# Reading a minibinder interface on an ABM domain-containing protein

The target was a bacterial ABM domain-containing protein, and the starting design was a helical minibinder of 91 residues.

Target sequence: MSQPIYVTAKFRIKTEKLSEANALMQNLITKTLQNEENCISYTYLKNNNVENEFTSFEIWKDADAEANHWTTSHIAEALKQLPEMLETEPEINKWNRI

Starting binder sequence: QEEELTEEEKELFLEIVKELIKHFDPEEKEAYLRFLKKGSGWLFKQLMSAFKHQLRKSGKHDKEEILESLVKHYDPQELMRIFAEELEREQ

The predicted pose of the binder on its target:
């Protein structure tokens, strides 16, 4: 059985879009957990010292589960709004537990 | 090393991506298109990884190898332009 894949996607949001981005992130948490059977954990964390900086913290059963996330309807929906919200391009890293 | 695609390589890439996007609805295609036109390599990378895994799970290992080779060999920006053109055509 393959190892779970951990993912962080770090990004900053334009300050005037923080309220909308929070709603978008909450919807992604809900939809991902509801619709992706092999998602073990999916959430967003806010940087305590940088008000507009966030990271996802995700755990996927395997690499296939993580990869398929990007073609889901809820990701496509989020991408309709995201270009106008992002201050930085996401820095996406994928990890295995030691 | 980045090189220009031959017409045959372009046709192979298009054949693979057309099959993978045929189930996207128009609004989904438009969302991806907007990011790709902005030159968003981060999204392209995630989509190509997703497509590779979909081909593997479908038992289409020869297409999986072709896609991997094209992505590894060619300039991501050239592949993104071709993909964006196909998304526009499919709307």
């Amino acid at each position: 059985m393959s190892q779970p894949i951990y993912v962080t996607a770090k990004f900053r949001i334009k300050t005037e879009k923080l309220s909308e981005a929070n709603a978008l992130m909450q919807n992604l948490i809900t939809k991902t957990l509801q619709n992706e059977e092999n998602c073990i954990s999916y959430t967003y964390l806010k940087n305590n010292n940088v008000e507009n900086e966030f990271t996802s913290f995700e755990i996927w059963k395997d690499a296939d589960a993580e990869a398929n996330h990007w073609t889901t309807s809820h990701i496509a929906e989020a991408l309709k709004q995201l270009p106008e919200m992002l201050e930085t391009e996401p820095e996406i890293n994928k990890w295995n537990r030691i | 090393q980045e090189e220009e695609l031959t017409e045959e390589e372009k046709e192979l890439f298009l054949e693979i991506v057309k099959e993978l996007i045929k189930h996207f609805d128009p609004e989904e295609k438009e969302a991806y298109l907007r990011f790709l036109k902005k030159g968003s390599g981060w999204l392209f990378k995630q989509l190509m990884s997703a497509f590779k895994h979909q081909l593997r799970k479908s038992g289409k290992h020869d297409k999986e190898e072709i896609l991997e080779s094209l992505v590894k060999h060619y300039d991501p920006q050239e592949l993104m332009r071709i993909f964006a053109e196909e998304l526009e055509r499919e709307q």

All structures and binding effects here are model predictions, and experiments might show something different.

The binder met the target through its second and third helices. On helix 2, binder E28, A31, Y32 and F35 covered a largely nonpolar patch made of target A76, L79, L82 and P83. Binder Y32 also hydrogen-bonded to the backbone of target W70, while binder E27 and R34 engaged target K80.

On helix 3, binder W42, L43 and Q46 gathered around target W70, with W42 extending to target E89, P90 and I92. Further along, binder A50 lay against target A67, and binder H53 and Q54 hydrogen-bonded to target D64 and T71, respectively.

Each candidate was made from the current lead, the best design up to that point, and compared with it. All mutations were in the binder.

## 1. F35->M/Q46->N

The F35->M/Q46->N candidate was a predicted improvement on the starting design. In helix 2, the flexible methionine kept the phenylalanine's contacts with target L79 and P83 but let go of L82. In helix 3, asparagine preserved the glutamine's hydrogen bonds to target W70 and K94 while no longer reaching I92.

A shorter amide could do the same polar work with fewer rotatable bonds to immobilize, which may have helped, although neither mutation was tested alone. Both were carried forward.

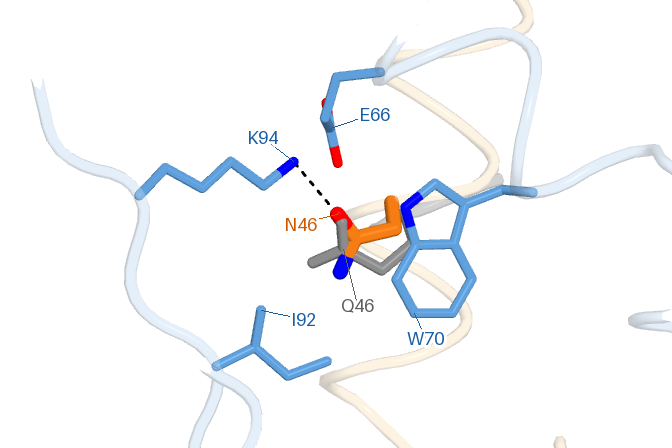
Binder Q46->N is shown near target E66, W70, I92 and K94, with the old side chain gray, the new one orange and the target's residues blue. Each close-up shows one of several predicted models, with close polar atoms joined by dashes; the text follows the consensus of the predictions, so the two can differ.

## 2. Y32->F/H53->R

Predicted affinity for Y32->F/H53->R was severely compromised. Removing the hydroxyl of binder Y32 eliminated its hydrogen bond to the backbone of target W70, and the remaining ring touched L79 but not A76. Binder R53 replaced the histidine's hydrogen bond to target D64 with a salt bridge and lost contact with A63.

Elsewhere, binder F24 came away from target T71, and binder E28 lost a hydrogen bond to target S73. These scattered losses suggested a shift in how the binder sat. The lead was retained.

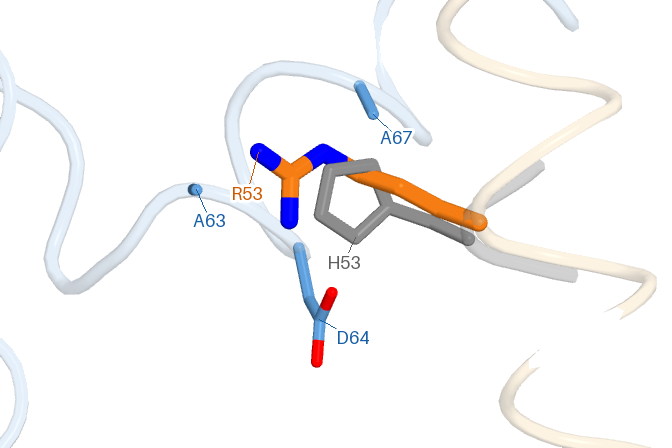
Binder H53->R is shown with target A63, D64 and A67.

## 3. A31->G/K57->N

The sequence containing A31->G/K57->N was predicted to bind the target more tightly. Binder A31 had rested against target L79, whereas glycine only grazed A76, L79 and K80. On helix 3, binder N57 made a hydrogen bond to target D64, which lysine had merely leaned against.

Binder M35 gained contact with target L82 as binder W42 lost it, and binder E28 exchanged its hydrogen bond to target S73 for simple contact. Glycine usually costs helix stability, but here it may have let the helices settle together; the new hydrogen bond was another plausible contributor. This candidate became the current lead.

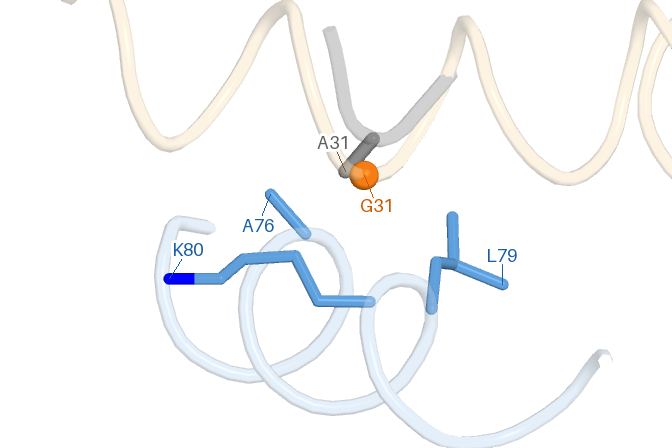
Binder A31->G is shown with target A76, L79 and K80.

## 4. W42->F/A50->K

W42->F/A50->K was expected to weaken binding greatly. In the lead, binder W42 spanned target W70, E89, P90 and I92 and hydrogen-bonded to E89, while binder A50 sat against target A67.

The candidate could not be placed reliably on the target, so its contacts could not be interpreted. A smaller ring might have covered the site less well, or a long, charged lysine might have crowded A67, but both ideas remained conjecture. Neither mutation was kept.

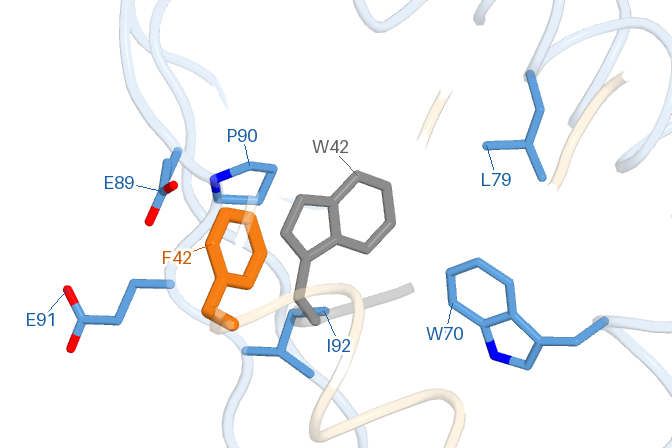
Binder W42->F is shown with target W70, L79, E89, P90, E91 and I92.

## 5. Y32->F/G41->K

Introducing Y32->F/G41->K sharply lowered the binder's predicted affinity. Binder F32 stayed against target A76 and L79 but could not hydrogen-bond to the W70 backbone. Position 41, in helix 3, had no lasting contact with the target as either glycine or lysine.

Binder M35 lost target L82 and P83, while binder W42 gained target L86 and binder E28 recovered its hydrogen bond to target S73. The missing hydroxyl was a tempting explanation, but an indirect effect of the lysine was also possible. The pair was discarded.

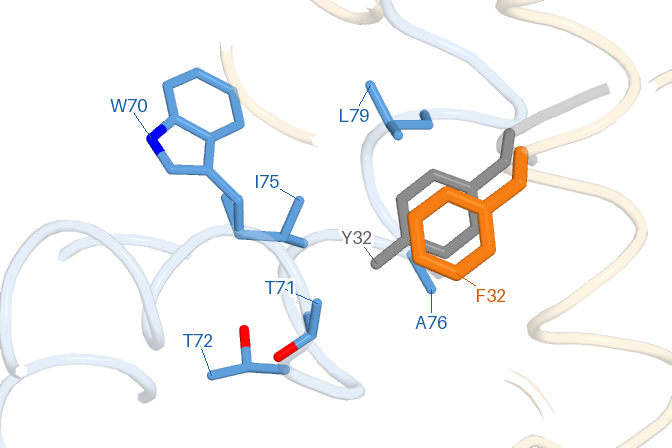
Binder Y32->F is shown with target W70, T71, T72, I75, A76 and L79.

## 6. R34->E/S49->V

Under the R34->E/S49->V variant, interaction with the target was predicted to be disfavoured. Binder R34 had hydrogen-bonded to the backbone of target K80, lain against K80 and P83, and formed a salt bridge with E84. Glutamate kept only a faint contact with P83. Binder position 49 just brushed target A67 before and after.

The charge reversal was the likelier cause, since glutamate cannot donate to a backbone carbonyl and would tend to repel target E84. The lead stood.

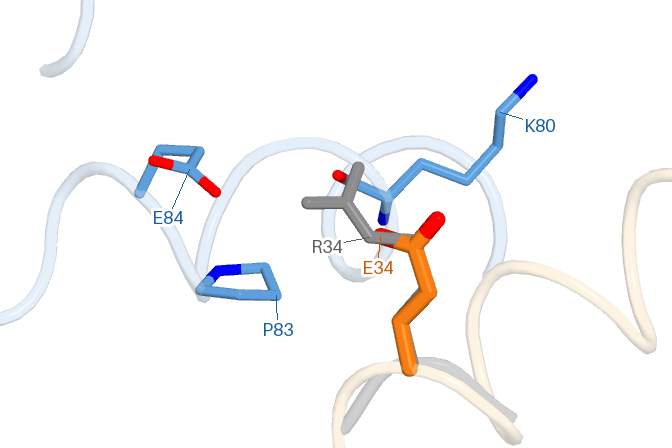
Binder R34->E is shown with target K80, P83 and E84.

## 7. L20->K/L43->A

L20->K/L43->A was a computed improvement on the current lead. Binder position 20, in helix 1, stayed off the interface. Binder L43 had pressed against target W70 and L79, and alanine hardly reached either.

The surrounding contacts rearranged. Binder K38 took over the salt bridge to target E84 from binder R34, binder W42 gained target L86, and binder M35 lost target L82 and P83. Removing bulk may have allowed a more comfortable fit, though a contribution from K20 could not be excluded. Both mutations entered the lead.

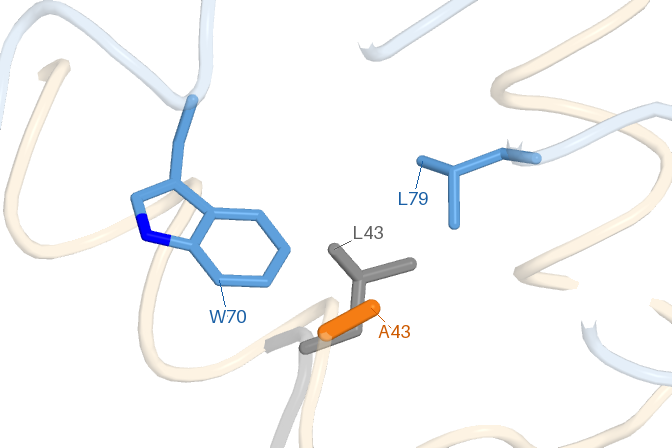
Binder L43->A is shown with target W70 and L79.

## 8. Y32->F/H53->R

On the updated lead, predicted affinity for Y32->F/H53->R was essentially unaltered. Binder F32 again lacked the hydrogen bond to the target W70 backbone, but this time it held both A76 and L79. Binder R53 formed its salt bridge with target D64 while keeping A63 and A67.

The same pair had been very costly in candidate 2, so its effect evidently depended on the rest of the binder. With no gain, it was not adopted.

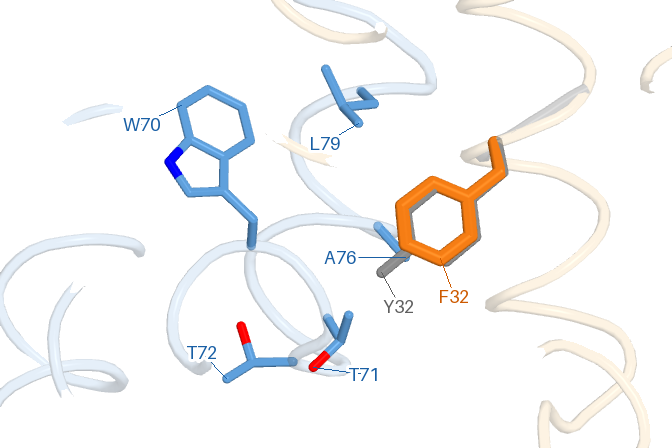
Binder Y32->F is shown with target W70, T71, T72, A76 and L79.

## 9. H53->R/Q77->E

The sequence containing H53->R/Q77->E bound with about the same predicted tightness. Binder R53 again turned a hydrogen bond with target D64 into a salt bridge. Binder position 77, in helix 5, did not engage the target, and binder E28 gained a hydrogen bond to the backbone of target S73.

Salt bridges near solvent often add little, because both charges must give up some water to pair. That may have applied here, and the lead was unchanged.

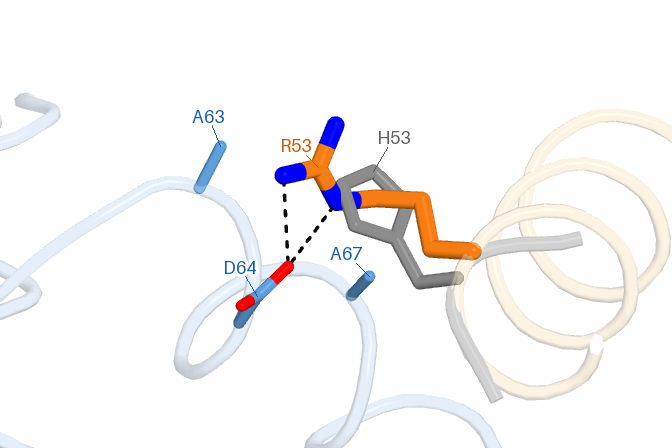
Binder H53->R is shown with target A63, D64 and A67.

## 10. G31->S/K38->W

G31->S/K38->W was expected to weaken binding substantially. Where glycine had scarcely met the target, binder S31 contacted A76 and K80 and hydrogen-bonded to the A76 backbone. Binder W38 still lay against target P83 and E84 but could not make the lysine's salt bridge.

Binder N46 regained a hydrogen bond to target W70, and binder E28 lost contact with target S73. The new hydrogen bonds apparently did not offset the lost charge pair, crowding at position 31, or both. The candidate was dropped.

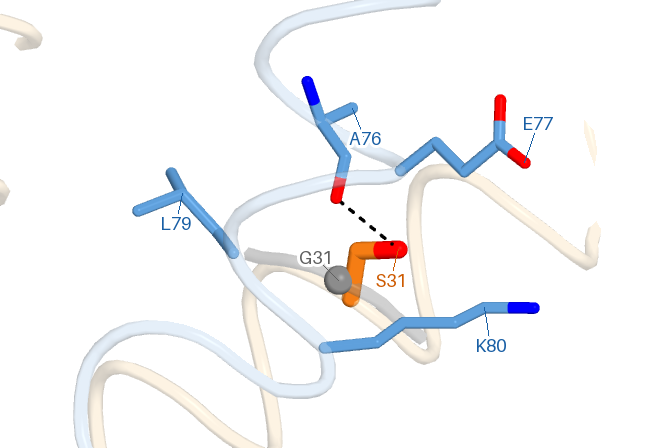
Binder G31->S is shown with target A76, E77, L79 and K80.

## 11. K10->R/H53->R

Introducing K10->R/H53->R kept predicted affinity roughly where it was. Binder position 10, in helix 1, was outside the interface with either side chain. Binder R53 once more paired with target D64 and lay along A63 and A67.

With such a conservative, remote partner mutation, this was good evidence that arginine and histidine served about equally well in this lead. Neither change was carried forward.

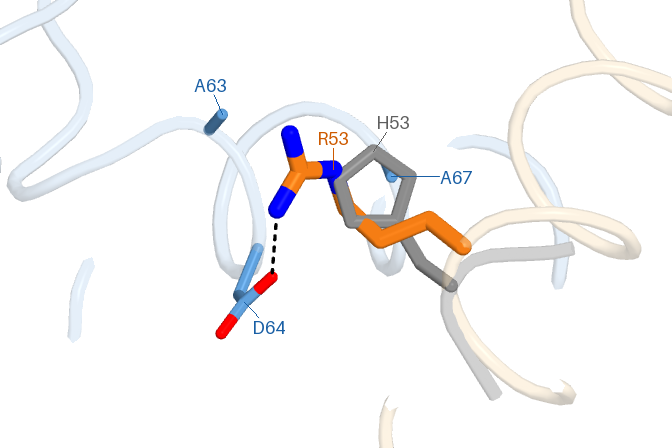
Binder H53->R is shown with target A63, D64 and A67.

## 12. W42->F/N57->Y

Under W42->F/N57->Y, the modelled interaction was strongly disfavoured. Binder F42 retained the tryptophan's contacts with target W70, L86, E89 and P90 and added a backbone hydrogen bond to E89. Binder Y57 lost the asparagine's hydrogen bond to target D64 and only skimmed that residue. Binder K38 also lost its close packing with target E84.

Both candidates carrying F42 had fared badly, hinting that the larger indole mattered even when the neighbours stayed the same. Each had a second mutation, however, and here the lost bond to D64 could also have been responsible. The lead remained.

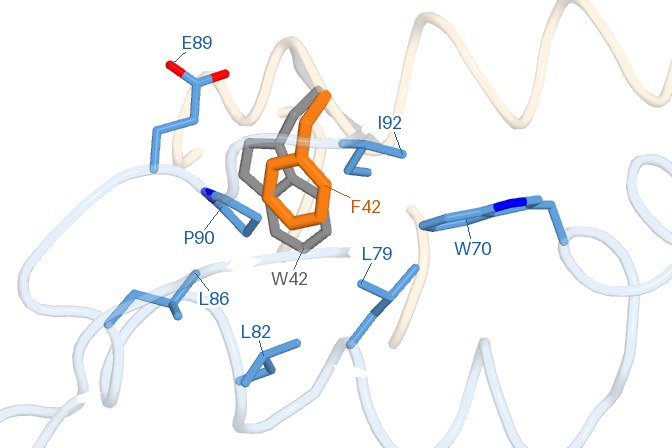
Binder W42->F is shown with target W70, L79, L82, L86, E89, P90 and I92.

## 13. Y32->F/A50->G

Y32->F/A50->G represented no appreciable predicted change from the current lead. Binder F32 gave up the bond to the target W70 backbone but added T71 to its contacts with A76 and L79. Binder G50 left only light contact with target A67, N68 and T71.

Binder L47 now reached target T71, binder N46 switched its hydrogen bond from target K94 to W70, and binder Q54 lost its bond to target N68. Gains and losses seemed to balance, and the pair was not kept.

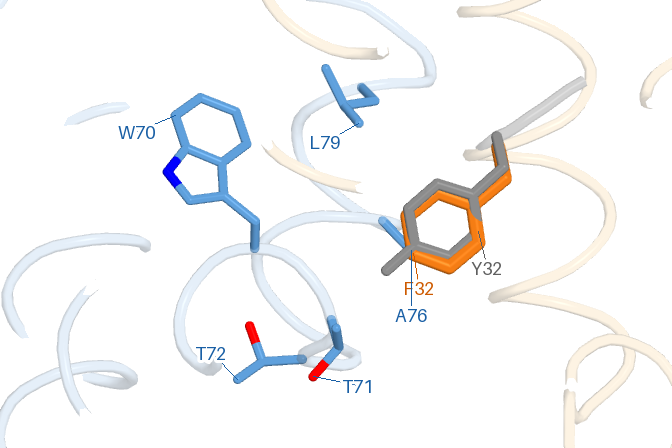
Binder Y32->F is shown with target W70, T71, T72, A76 and L79.

## 14. K60->N/F83->L

Computed affinity for K60->N/F83->L was virtually unaltered. Binder position 60 lay in a loop and position 83 in helix 5, and neither held any persistent contact with the target before or after. The result was consistent with an undisturbed interface, and the lead stayed as it was.

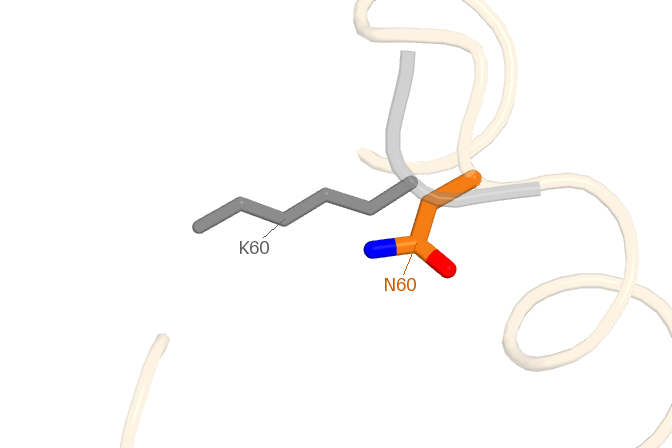
Binder K60->N is shown, with no target residue close enough to be drawn.

## 15. N46->Y/R56->K

The sequence containing N46->Y/R56->K was predicted to bind far more loosely. Binder Y46 lay against target W70 and I92 but lacked the asparagine's hydrogen bond to K94. Binder R56, in helix 3, had formed a salt bridge with target D64; lysine kept the charge but made no stable contact.

An aromatic ring may have been too bulky for a site that accommodated the amides glutamine and asparagine, although this pair alone could not separate that from the lost salt bridge. It was set aside.

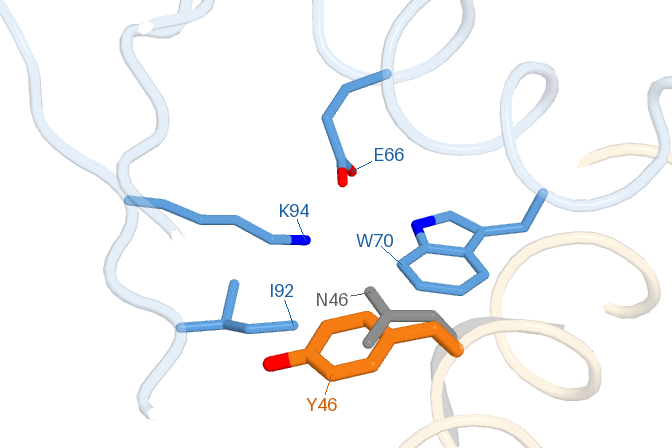
Binder N46->Y is shown with target E66, W70, I92 and K94.

## 16. E30->A/R56->F

E30->A/R56->F was expected to leave binding about as it was. Binder A30, in helix 2, lost the glutamate's salt bridge with target K80, and binder F56 lost the arginine's with target D64. Binder K38 also packed less closely with target E84.

These salt bridges therefore appeared dispensable, perhaps because other binder residues also served K80 and D64. By inference, Y46 was the likelier source of the drop in candidate 15. The lead was retained.

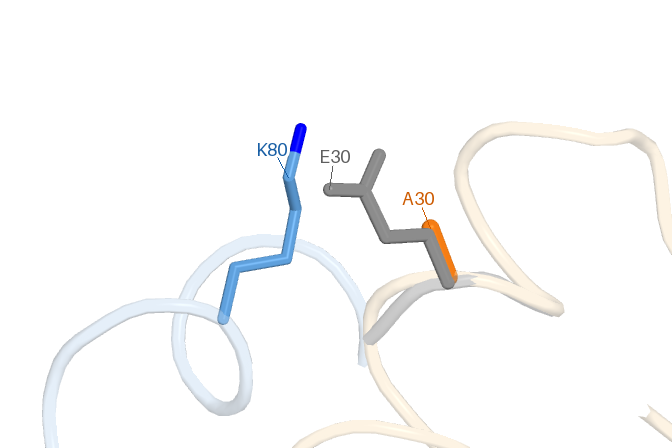
Binder E30->A is shown with target K80.

## The resulting design

The best design overall was candidate 7, which carried L20->K/A31->G/F35->M/L43->A/Q46->N/K57->N. Its predicted binding was far better than that of the starting design, and its interface was modelled with confidence.

Final binder sequence: QEEELTEEEKELFLEIVKEKIKHFDPEEKEGYLRMLKKGSGWAFKNLMSAFKHQLRNSGKHDKEEILESLVKHYDPQELMRIFAEELEREQ

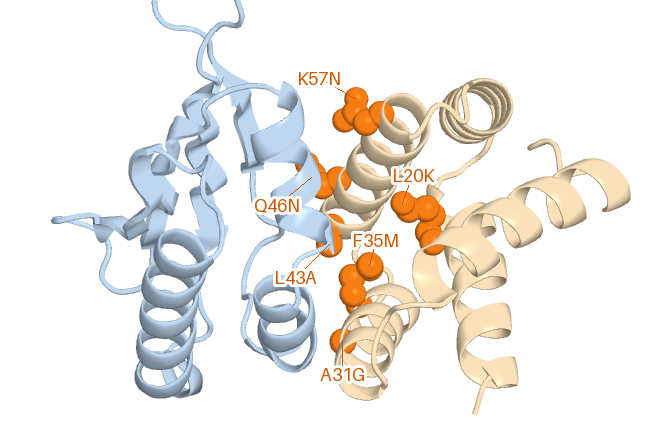
The whole final complex is shown with the target pale blue, the binder pale orange and the side chains that differ from the start as orange spheres.

## What the predictions favoured

Because mutations came in pairs, preferences at single positions remained inferences. Around target W70, the predictions favoured tryptophan at binder 42, which also covered target L86, E89 and P90, with a small alanine at 43 and a short amide at 46 to bond with target K94.

Along target A76 and L79, they favoured glycine at binder 31, methionine at 35 and an aromatic ring at 32. Tyrosine was the safer ring: phenylalanine was tolerated in the final lead but accompanied large losses in earlier ones.

Near target K80, P83 and E84, the predictions favoured positive side chains at binder 34 and 38. Near target A67 and D64, they favoured a small residue at 50, histidine or arginine at 53, and asparagine at 57. The salt bridges from binder 30 and 56 seemed optional.

The changes to avoid, on these predictions, were a negative charge at 34, bulky aromatics at 38, 46 or 57, a smaller ring at 42, lysine at 41 or 50, and serine at 31, each seen only alongside another mutation. Overall, the modelled target preferred compact side chains around one large aromatic anchor, with suitable polar partners at the edges.